# Substitutions in a minibinder for an archaeal MPN domain-containing protein

The target was an MPN domain-containing protein from Candidatus Bathyarchaeota archaeon.

Target sequence: MLFKVKLNSAVLRKIFRHIKEPREQIGLLIGYLANDSLIVIDAACGEGASNDSYTVFSPGALAKVVDKIIKGKIRGNIVGWYHSHVGRGVFMSDVDVQTQLKLQQFSPYVIALVIDVVTGEFGIFSYDYRFGVVQFPEEQIEIL

Starting binder sequence: KKLKRKNFREDLSTIEGKLVWYIYIAAVFMPPSEAREAFDLIMERLGIKDEERIKRRKSKLNEFIDWLSQ

Modelled complex:
């Protein structure tokens, strides 16, 4: 792993409130890079589970997030995404890996936060073009 | 798998650049028609009236959406 992830505890609480239901849910992570650490400061929670595979926001819901950015209520940039599993464990599926690869076309500092709502366990992942999917070890994750 | 990198980066120091960047990221998670609708809504919310700038940005979004399906 080439960088440290610093995750604001308020973000985790926001995400856990969003994913309490026993269904797969998705959202975006907001933050910035500072001193080779990726600082996660907020989340943009999706509007429920997709009725196909991957719809996170309707156009209207995205416009509401945009309004918050314009009004200065959300600061920072998109630095990753999160999604929940329901009892399947903490890992990156083939679909998750393809999503991660698409996002990394924009930045090498994109992370995926995977949470299993049944166990409460979570992991942070990225993709290294030399080594494939990599999970951030606990010593590279700091809860602020 | 060999995904050729495209330059879809935006100037994140401006509100327009950040929001276009946000649309690109969101388009990874939306059907193409919904991503295009979201773009139209966001341009309206920004109050951009320069039709040529809107056309250029929408053309680039469509290129990105096409790239996503490869």
């Amino acid at each position: 792993m080439l960088f440290k992830v610093k995750l604001n505890s308020a973000v985790l609480r926001k995400i856990f409130r969003h994913i309490k239901e026993p269904r797969e849910q998705i959202g975006l992570l907001i933050g910035y890079l500072a001193n080779d650490s990726l600082i996660v400061i907020d989340a943009a929670c999706g509007e429920g589970a997709s009725n196909d595979s991957y719809t996170v926001f309707s156009p209207g819901a995205l416009a509401k997030v945009v309004d918050k950015i314009i009004k200065g209520k959300i600061r920072g940039n998109i630095v990753g995404w999160y999604h929940s599993h329901v009892g399947r464990g903490v890992f990156m599926s083939d679909v998750d890996v393809q999503t991660q690869l698409k996002l990394q076309q924009f930045s090498p500092y994109v992370i995926a936060l995977v949470i299993d709502v049944v166990t409460g366990e979570f992991g942070i992942f990225s993709y290294d073009y030399r080594f494939g999917v990599v999970q951030f070890p606990e010593e590279q994750i700091e809860i602020l | 798998k060999k995904l050729k990198r495209k330059n879809f980066r935006e100037d994140l120091s401006t509100i327009e650049g950040k929001l276009v960047w946000y649309i690109y990221i969101a388009a990874v998670f939306m059907p193409p028609s919904e991503a295009r609708e979201a773009f139209d809504l966001i341009m309206e919310r920004l109050g951009i009236k320069d039709e040529e700038r809107i056309k250029r940005r929408k053309s680039k979004l469509n290129e990105f959406i096409d790239w996503l399906s490869q």

Every structure here, and every verdict on whether a change helped, hurt or preserved binding, was computed rather than measured.

## K1S

The first variant replaced the binder's N-terminal lysine, which only grazed the target's Q98, with serine. K1S was predicted to bind about as well as the starting design.

The serine found no lasting partner on the target, although a few contacts shifted around the binder's A26, F29 and M30. This loose end probably contributed little with either side chain. The starting design remained the parent sequence, the one on which the next variant was built.

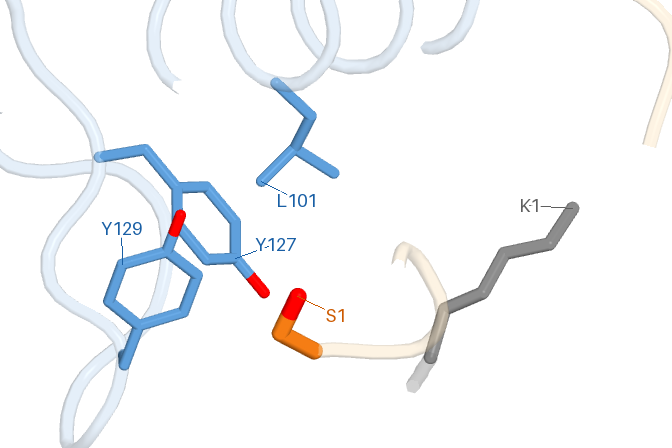
K1S near target residues L101, Y127 and Y129, with the old binder laid onto the new pose, the old side chain gray, the new one orange and the target's residues blue. Only one of the repeated predictions is pictured each time, with dashes for its possible hydrogen bonds; some don't hold up in repeat predictions, and the text doesn't count them.

## M30I

The binder's M30, in the loop between helices 2 and 3, rested against the target's P59. According to the model, changing it to isoleucine likely had no effect on binding.

The shorter, branched side chain left P59 and just brushed the target's F57. That particular contact with the proline seemed dispensable, at least with another hydrophobic residue in the loop. Methionine was retained.

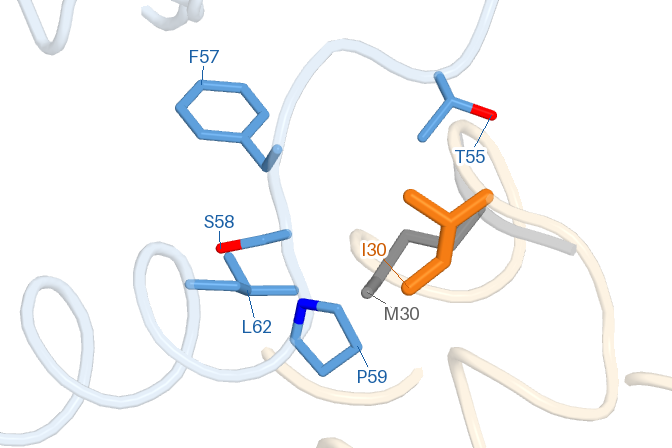
M30I beside target residues T55, F57, S58, P59 and L62.

## R9M and I25F

This variant combined two substitutions. In binder helix 1, R9 had made a hydrogen bond to the backbone of the target's F106. In helix 2, I25 had sat among the target's L28, I78, L103 and F106. With both changed, predicted binding improved over the parent sequence.

M9 made no stable target contact, while F25 lay against the target's I78, G80, L103 and V110. Nearby, the binder's W21 gained a hydrogen bond to the backbone of the target's I78. The larger ring may have suited this hydrophobic patch, but neither substitution was tried alone, so the credit could not be divided. Both were carried forward.

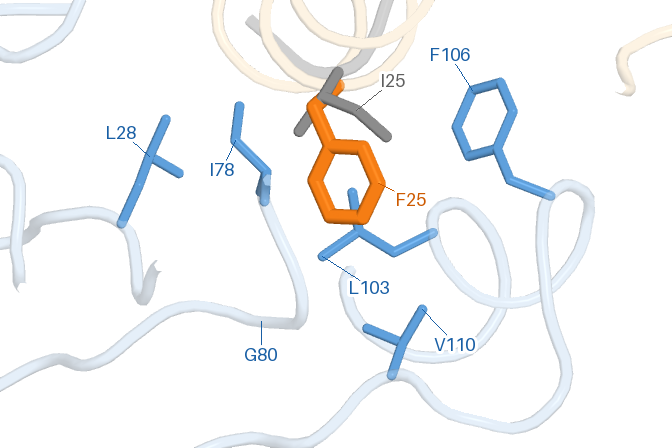
I25F among target residues L28, I78, G80, L103, F106 and V110.

## Y22F

Y22, in binder helix 2, touched the target's L28, L62, V65, V66 and I78. Substituting phenylalanine removed only its hydroxyl group. The variant was expected to bind about as well as the parent sequence.

F22 kept most of those neighbors, trading the target's V66 for I69. On such a nonpolar surface, the ring was presumably the useful part of the side chain. The substitution was not adopted.

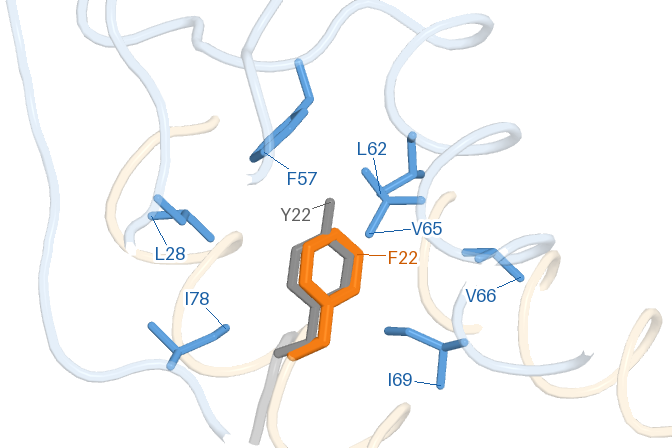
Y22F with target residues including L28, L62, V65, V66, I69 and I78.

## W21Y

One position earlier, the binder's W21 leaned on the target's F106 and S107 and donated a hydrogen bond to the backbone of I78. Applied to the parent sequence, W21Y was computed to be neutral for binding.

Tyrosine stayed against F106 and formed a hydrogen bond with S107 instead of I78. A smaller aromatic side chain apparently covered enough of the same surface. The parent sequence kept its tryptophan.

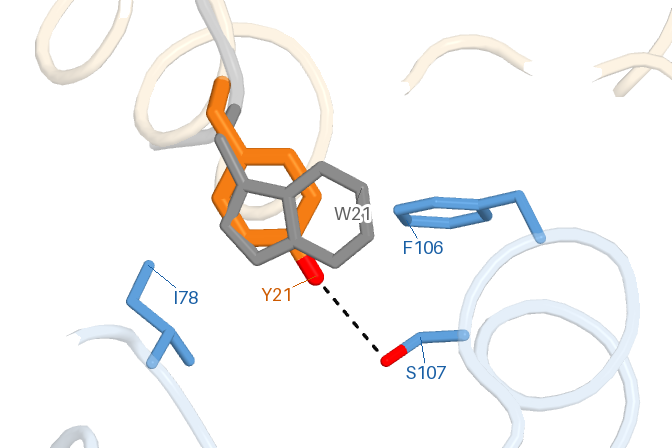
W21Y beside target residues I78, F106 and S107.

## Y24F

Another tyrosine in binder helix 2, Y24, had the target's F106 as its only partner. The Y24F variant probably bound about equally well, going by the prediction.

Phenylalanine preserved the contact with F106, which suggested that the hydroxyl added little in this setting. The parent sequence was left unchanged.

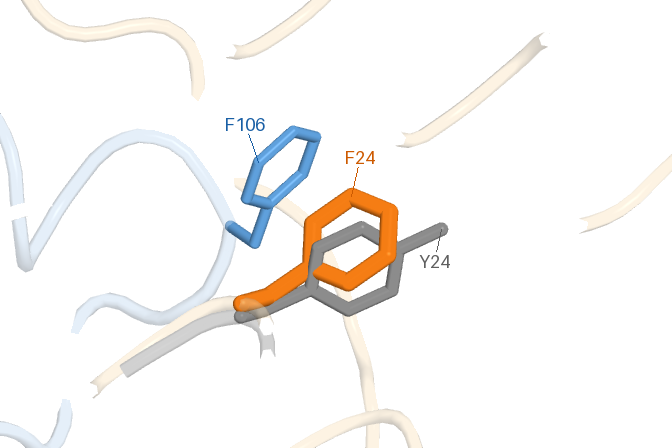
Y24F next to the target's F106.

## W21I

This substitution put an aliphatic isoleucine in place of the binder's W21, which contacted the target's F106, S107 and I78 backbone. The model indicated that W21I likely left binding unchanged.

I21 held on to F106 alone. Since both the ring and the hydrogen bond could go without a clear cost, a nonpolar contact with F106 may have been all this position needed. Tryptophan again stayed.

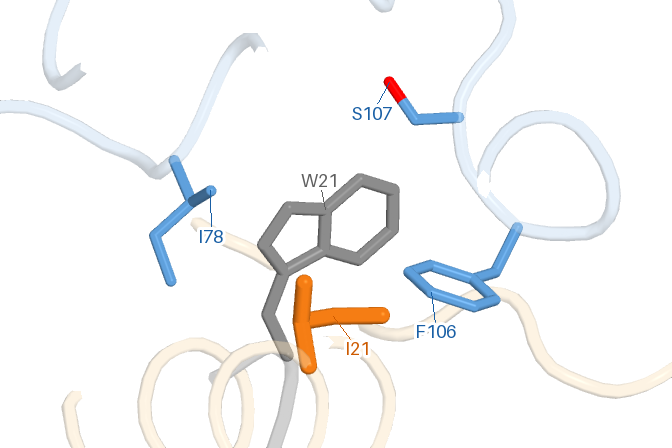
W21I with target residues I78, F106 and S107.

## R45Y

In binder helix 3, R45 formed a salt bridge with the target's D67. Tyrosine replaced its flexible, positively charged side chain with a neutral ring. Modelled binding improved by a large margin over the parent sequence.

Y45 lay across A63, K64 and D67 on a target helix and made a backbone hydrogen bond to the target's K71. Contacts also shifted along binder helix 2, where V20 reached the target's F106 and W21 reached L103. Exposed salt bridges often contribute little because water competes for both charges, and a broad ring resting on the helix plausibly offered more. R45Y joined the parent sequence.

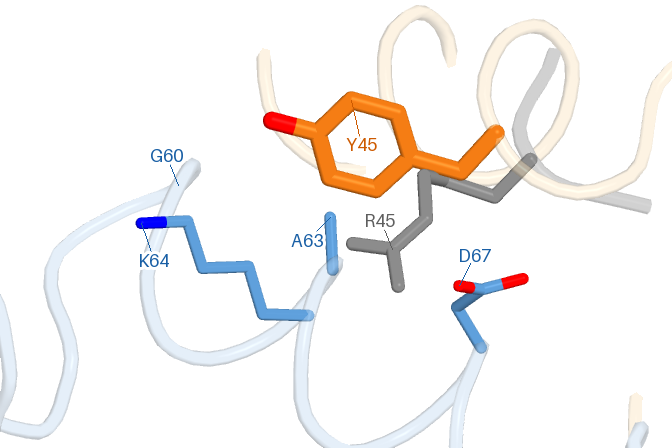
R45Y with target residues G60, A63, K64 and D67, with the old binder laid onto the new pose.

## A26T

The small A26, in binder helix 2, made only glancing contact with the target's L62. With threonine there, the variant was predicted to bind less tightly than the parent sequence.

T26 pressed against the target's F57 and L62, but farther along the binder helix, K18, V20 and W21 lost the contacts they had gained with R45Y. The extra bulk may have nudged the helix out of place. Threonine also brought a hydroxyl into nonpolar surroundings, and it is generally less comfortable in helices than alanine. The substitution was dropped.

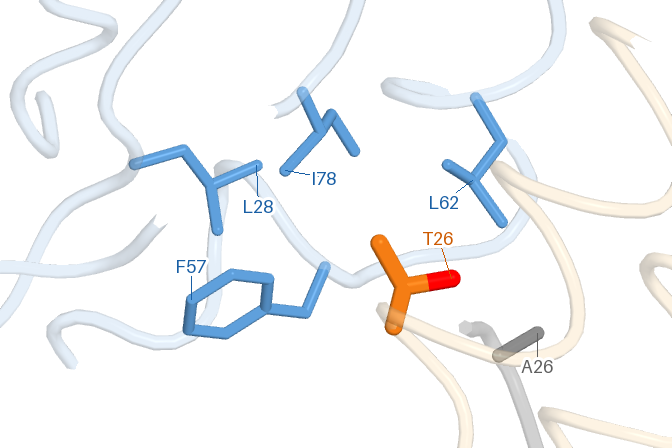
A26T among target residues L28, F57, L62 and I78.

## R57L

R57, in binder helix 4, had no persistent contact with the target. Introduced into the parent sequence, leucine at this position favored binding in the calculation.

L57 did not engage the target either, and no contacts changed elsewhere, so the interface offered no explanation. An effect on the binder's own fold was possible, but only a guess. R57L was carried forward.

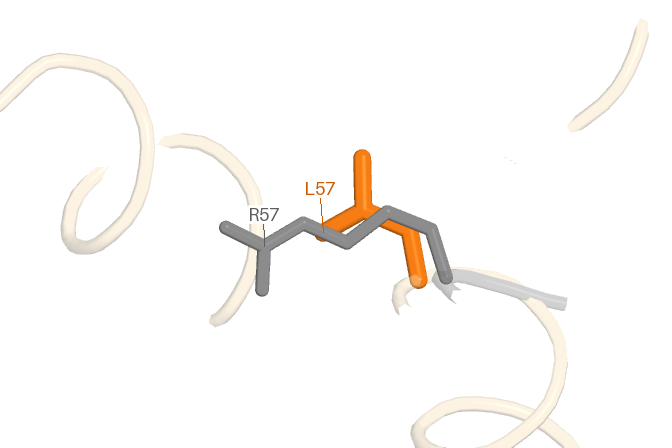
R57L in the binder, with no target residue close enough to be drawn.

## Y24S

By this stage, the binder's Y24 touched the target's K102, L103 and F106 and made a hydrogen bond to the K102 backbone. The Y24S variant probably bound more weakly, the model suggested.

Serine retained only the contact with F106, and the binder's V20 lost its hold on that same residue. Alongside the earlier tolerance of phenylalanine, this pointed to the large ring as the valuable feature: a hydroxyl on a short side chain could not stand in for it. Tyrosine was kept.

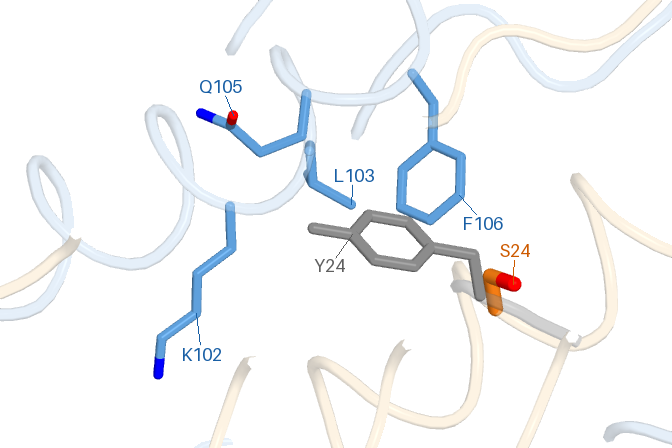
Y24S beside target residues K102, L103, Q105 and F106.

## K6L and M30S

Two binder loop residues changed together. K6 had no regular partner on the target, while M30 now lay against the target's P59 and L62. By the model's account, the pair likely diminished binding.

L6 picked up the target's Q105. S30 gave up methionine's nonpolar contacts and formed a backbone-to-backbone hydrogen bond with the target's Y54. Because isoleucine had been tolerated at position 30, losing hydrophobic character there was a reasonable suspect, though K6L could not be cleared. Neither substitution was kept.

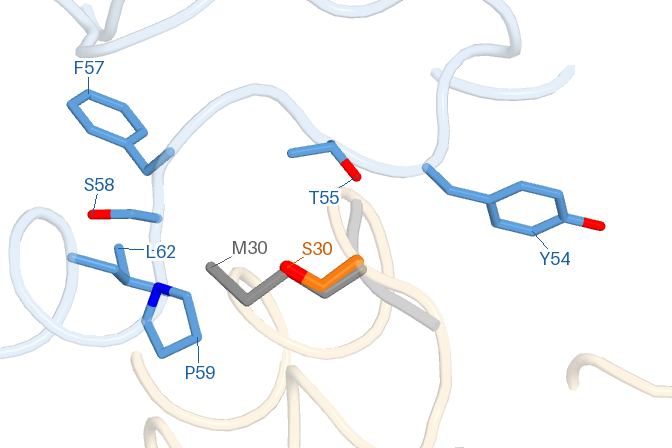
M30S with target residues Y54, T55, F57, S58, P59 and L62.

## V20Y and F25I

In binder helix 2, V20 touched the target's F106, and F25 touched its L28, I78 and L103. This variant enlarged the first and returned the second to its original isoleucine. Predicted binding held steady against the parent sequence.

Y20 still met F106, whereas I25 kept only I78. Either phenylalanine was unnecessary at position 25 in this background, or the two substitutions offset each other. The parent sequence stood.

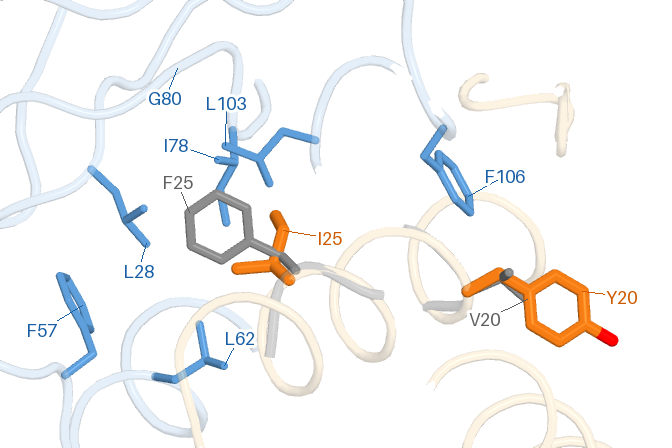
F25I and V20Y with target residues including L28, I78, L103 and F106.

## W21V and L46I

The binder's W21 now contacted the target's L103, F106 and V110, as well as hydrogen bonding to the I78 backbone. L46, in binder helix 3, sat against the target's D67 and I70. The variant carrying W21V and L46I was expected to bind roughly as well as the parent sequence.

I46 kept both of leucine's partners, as might be expected of an isomer. V21 retained only F106, echoing W21I, while the binder's F8 and M9 gained target contacts that may have made up some of the difference. Neither substitution was adopted.

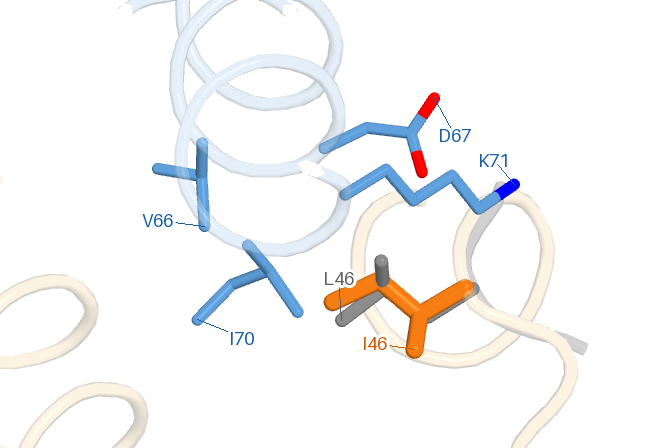
L46I beside target residues V66, D67, I70 and K71.

## Y22F revisited

The surroundings of the binder's Y22 had changed since it was first tested. It now lay on the target's V66, I69, I70 and I78 and made a hydrogen bond to N77. On this parent sequence, Y22F was again computed to be neutral.

Phenylalanine lost the hydrogen bond but kept all the nonpolar partners, reinforcing the inference that the ring mattered more than the hydroxyl. Tyrosine remained.

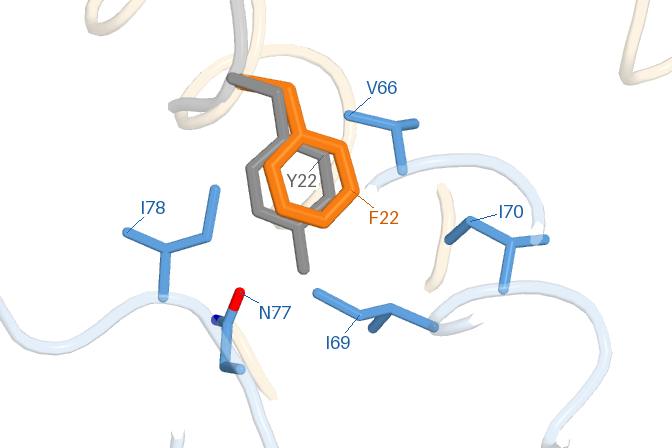
Y22F among target residues V66, I69, I70, N77 and I78.

## F25V

Here the binder's F25, nestled against the target's L28, I78 and L103, was shortened to valine with no accompanying change. The F25V variant probably bound about equally well, according to the prediction.

Valine only skimmed the target's L62, I78 and L103, but the binder's W21 gained a packing contact with I78, perhaps compensating. A large ring at position 25 thus appeared optional in this background, a further reason not to assign the earlier joint gain to I25F alone. Phenylalanine stayed.

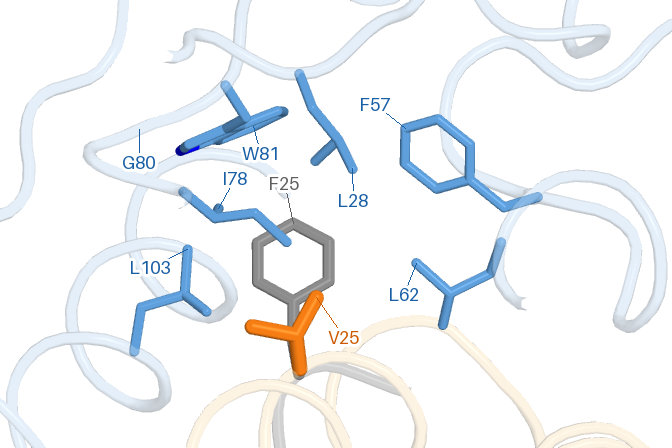
F25V with target residues including L28, L62, I78, W81 and L103.

## The final design

The best design carried R9M, I25F, R45Y and R57L. It was predicted to bind far better than the starting sequence, and its interface was modelled with confidence.

Final binder sequence: KKLKRKNFMEDLSTIEGKLVWYIYFAAVFMPPSEAREAFDLIMEYLGIKDEERIKRLKSKLNEFIDWLSQ

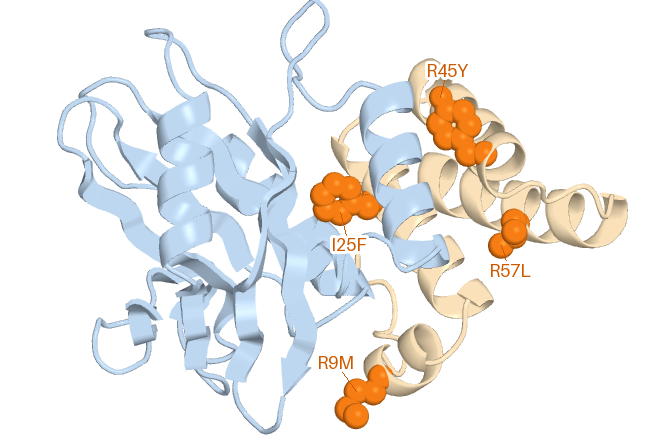
The whole final complex, with the target pale blue, the binder pale orange and the side chains that differ from the start shown as orange spheres.

## What this target wants from a binder

The predictions favored a largely hydrophobic interface carried by binder helices 2 and 3. On helix 2, they supported an aromatic ring at position 24, facing the target's K102, L103 and F106. Tyrosine and phenylalanine served equally at position 22, against the target's V66, I69, I70 and I78. Positions 21 and 25 accepted both aromatic and smaller aliphatic side chains. The binder's V28 and F29 also met the target around L103, but were never varied.

On helix 3, the strongest predicted preference was for tyrosine at position 45, lying along the target's A63, K64 and D67, over a salt-bridging arginine. Leucine or isoleucine suited position 46. Away from the interface, leucine was favored over arginine at position 57, for reasons the contacts did not reveal.

The predictions argued against shrinking binder position 24 to serine or enlarging the alanine at position 26 to threonine. More tentatively, since the evidence came from a paired substitution, they favored keeping position 30 hydrophobic. Across these variants, individual hydrogen bonds were often expendable, and well-placed nonpolar surface seemed to count for more.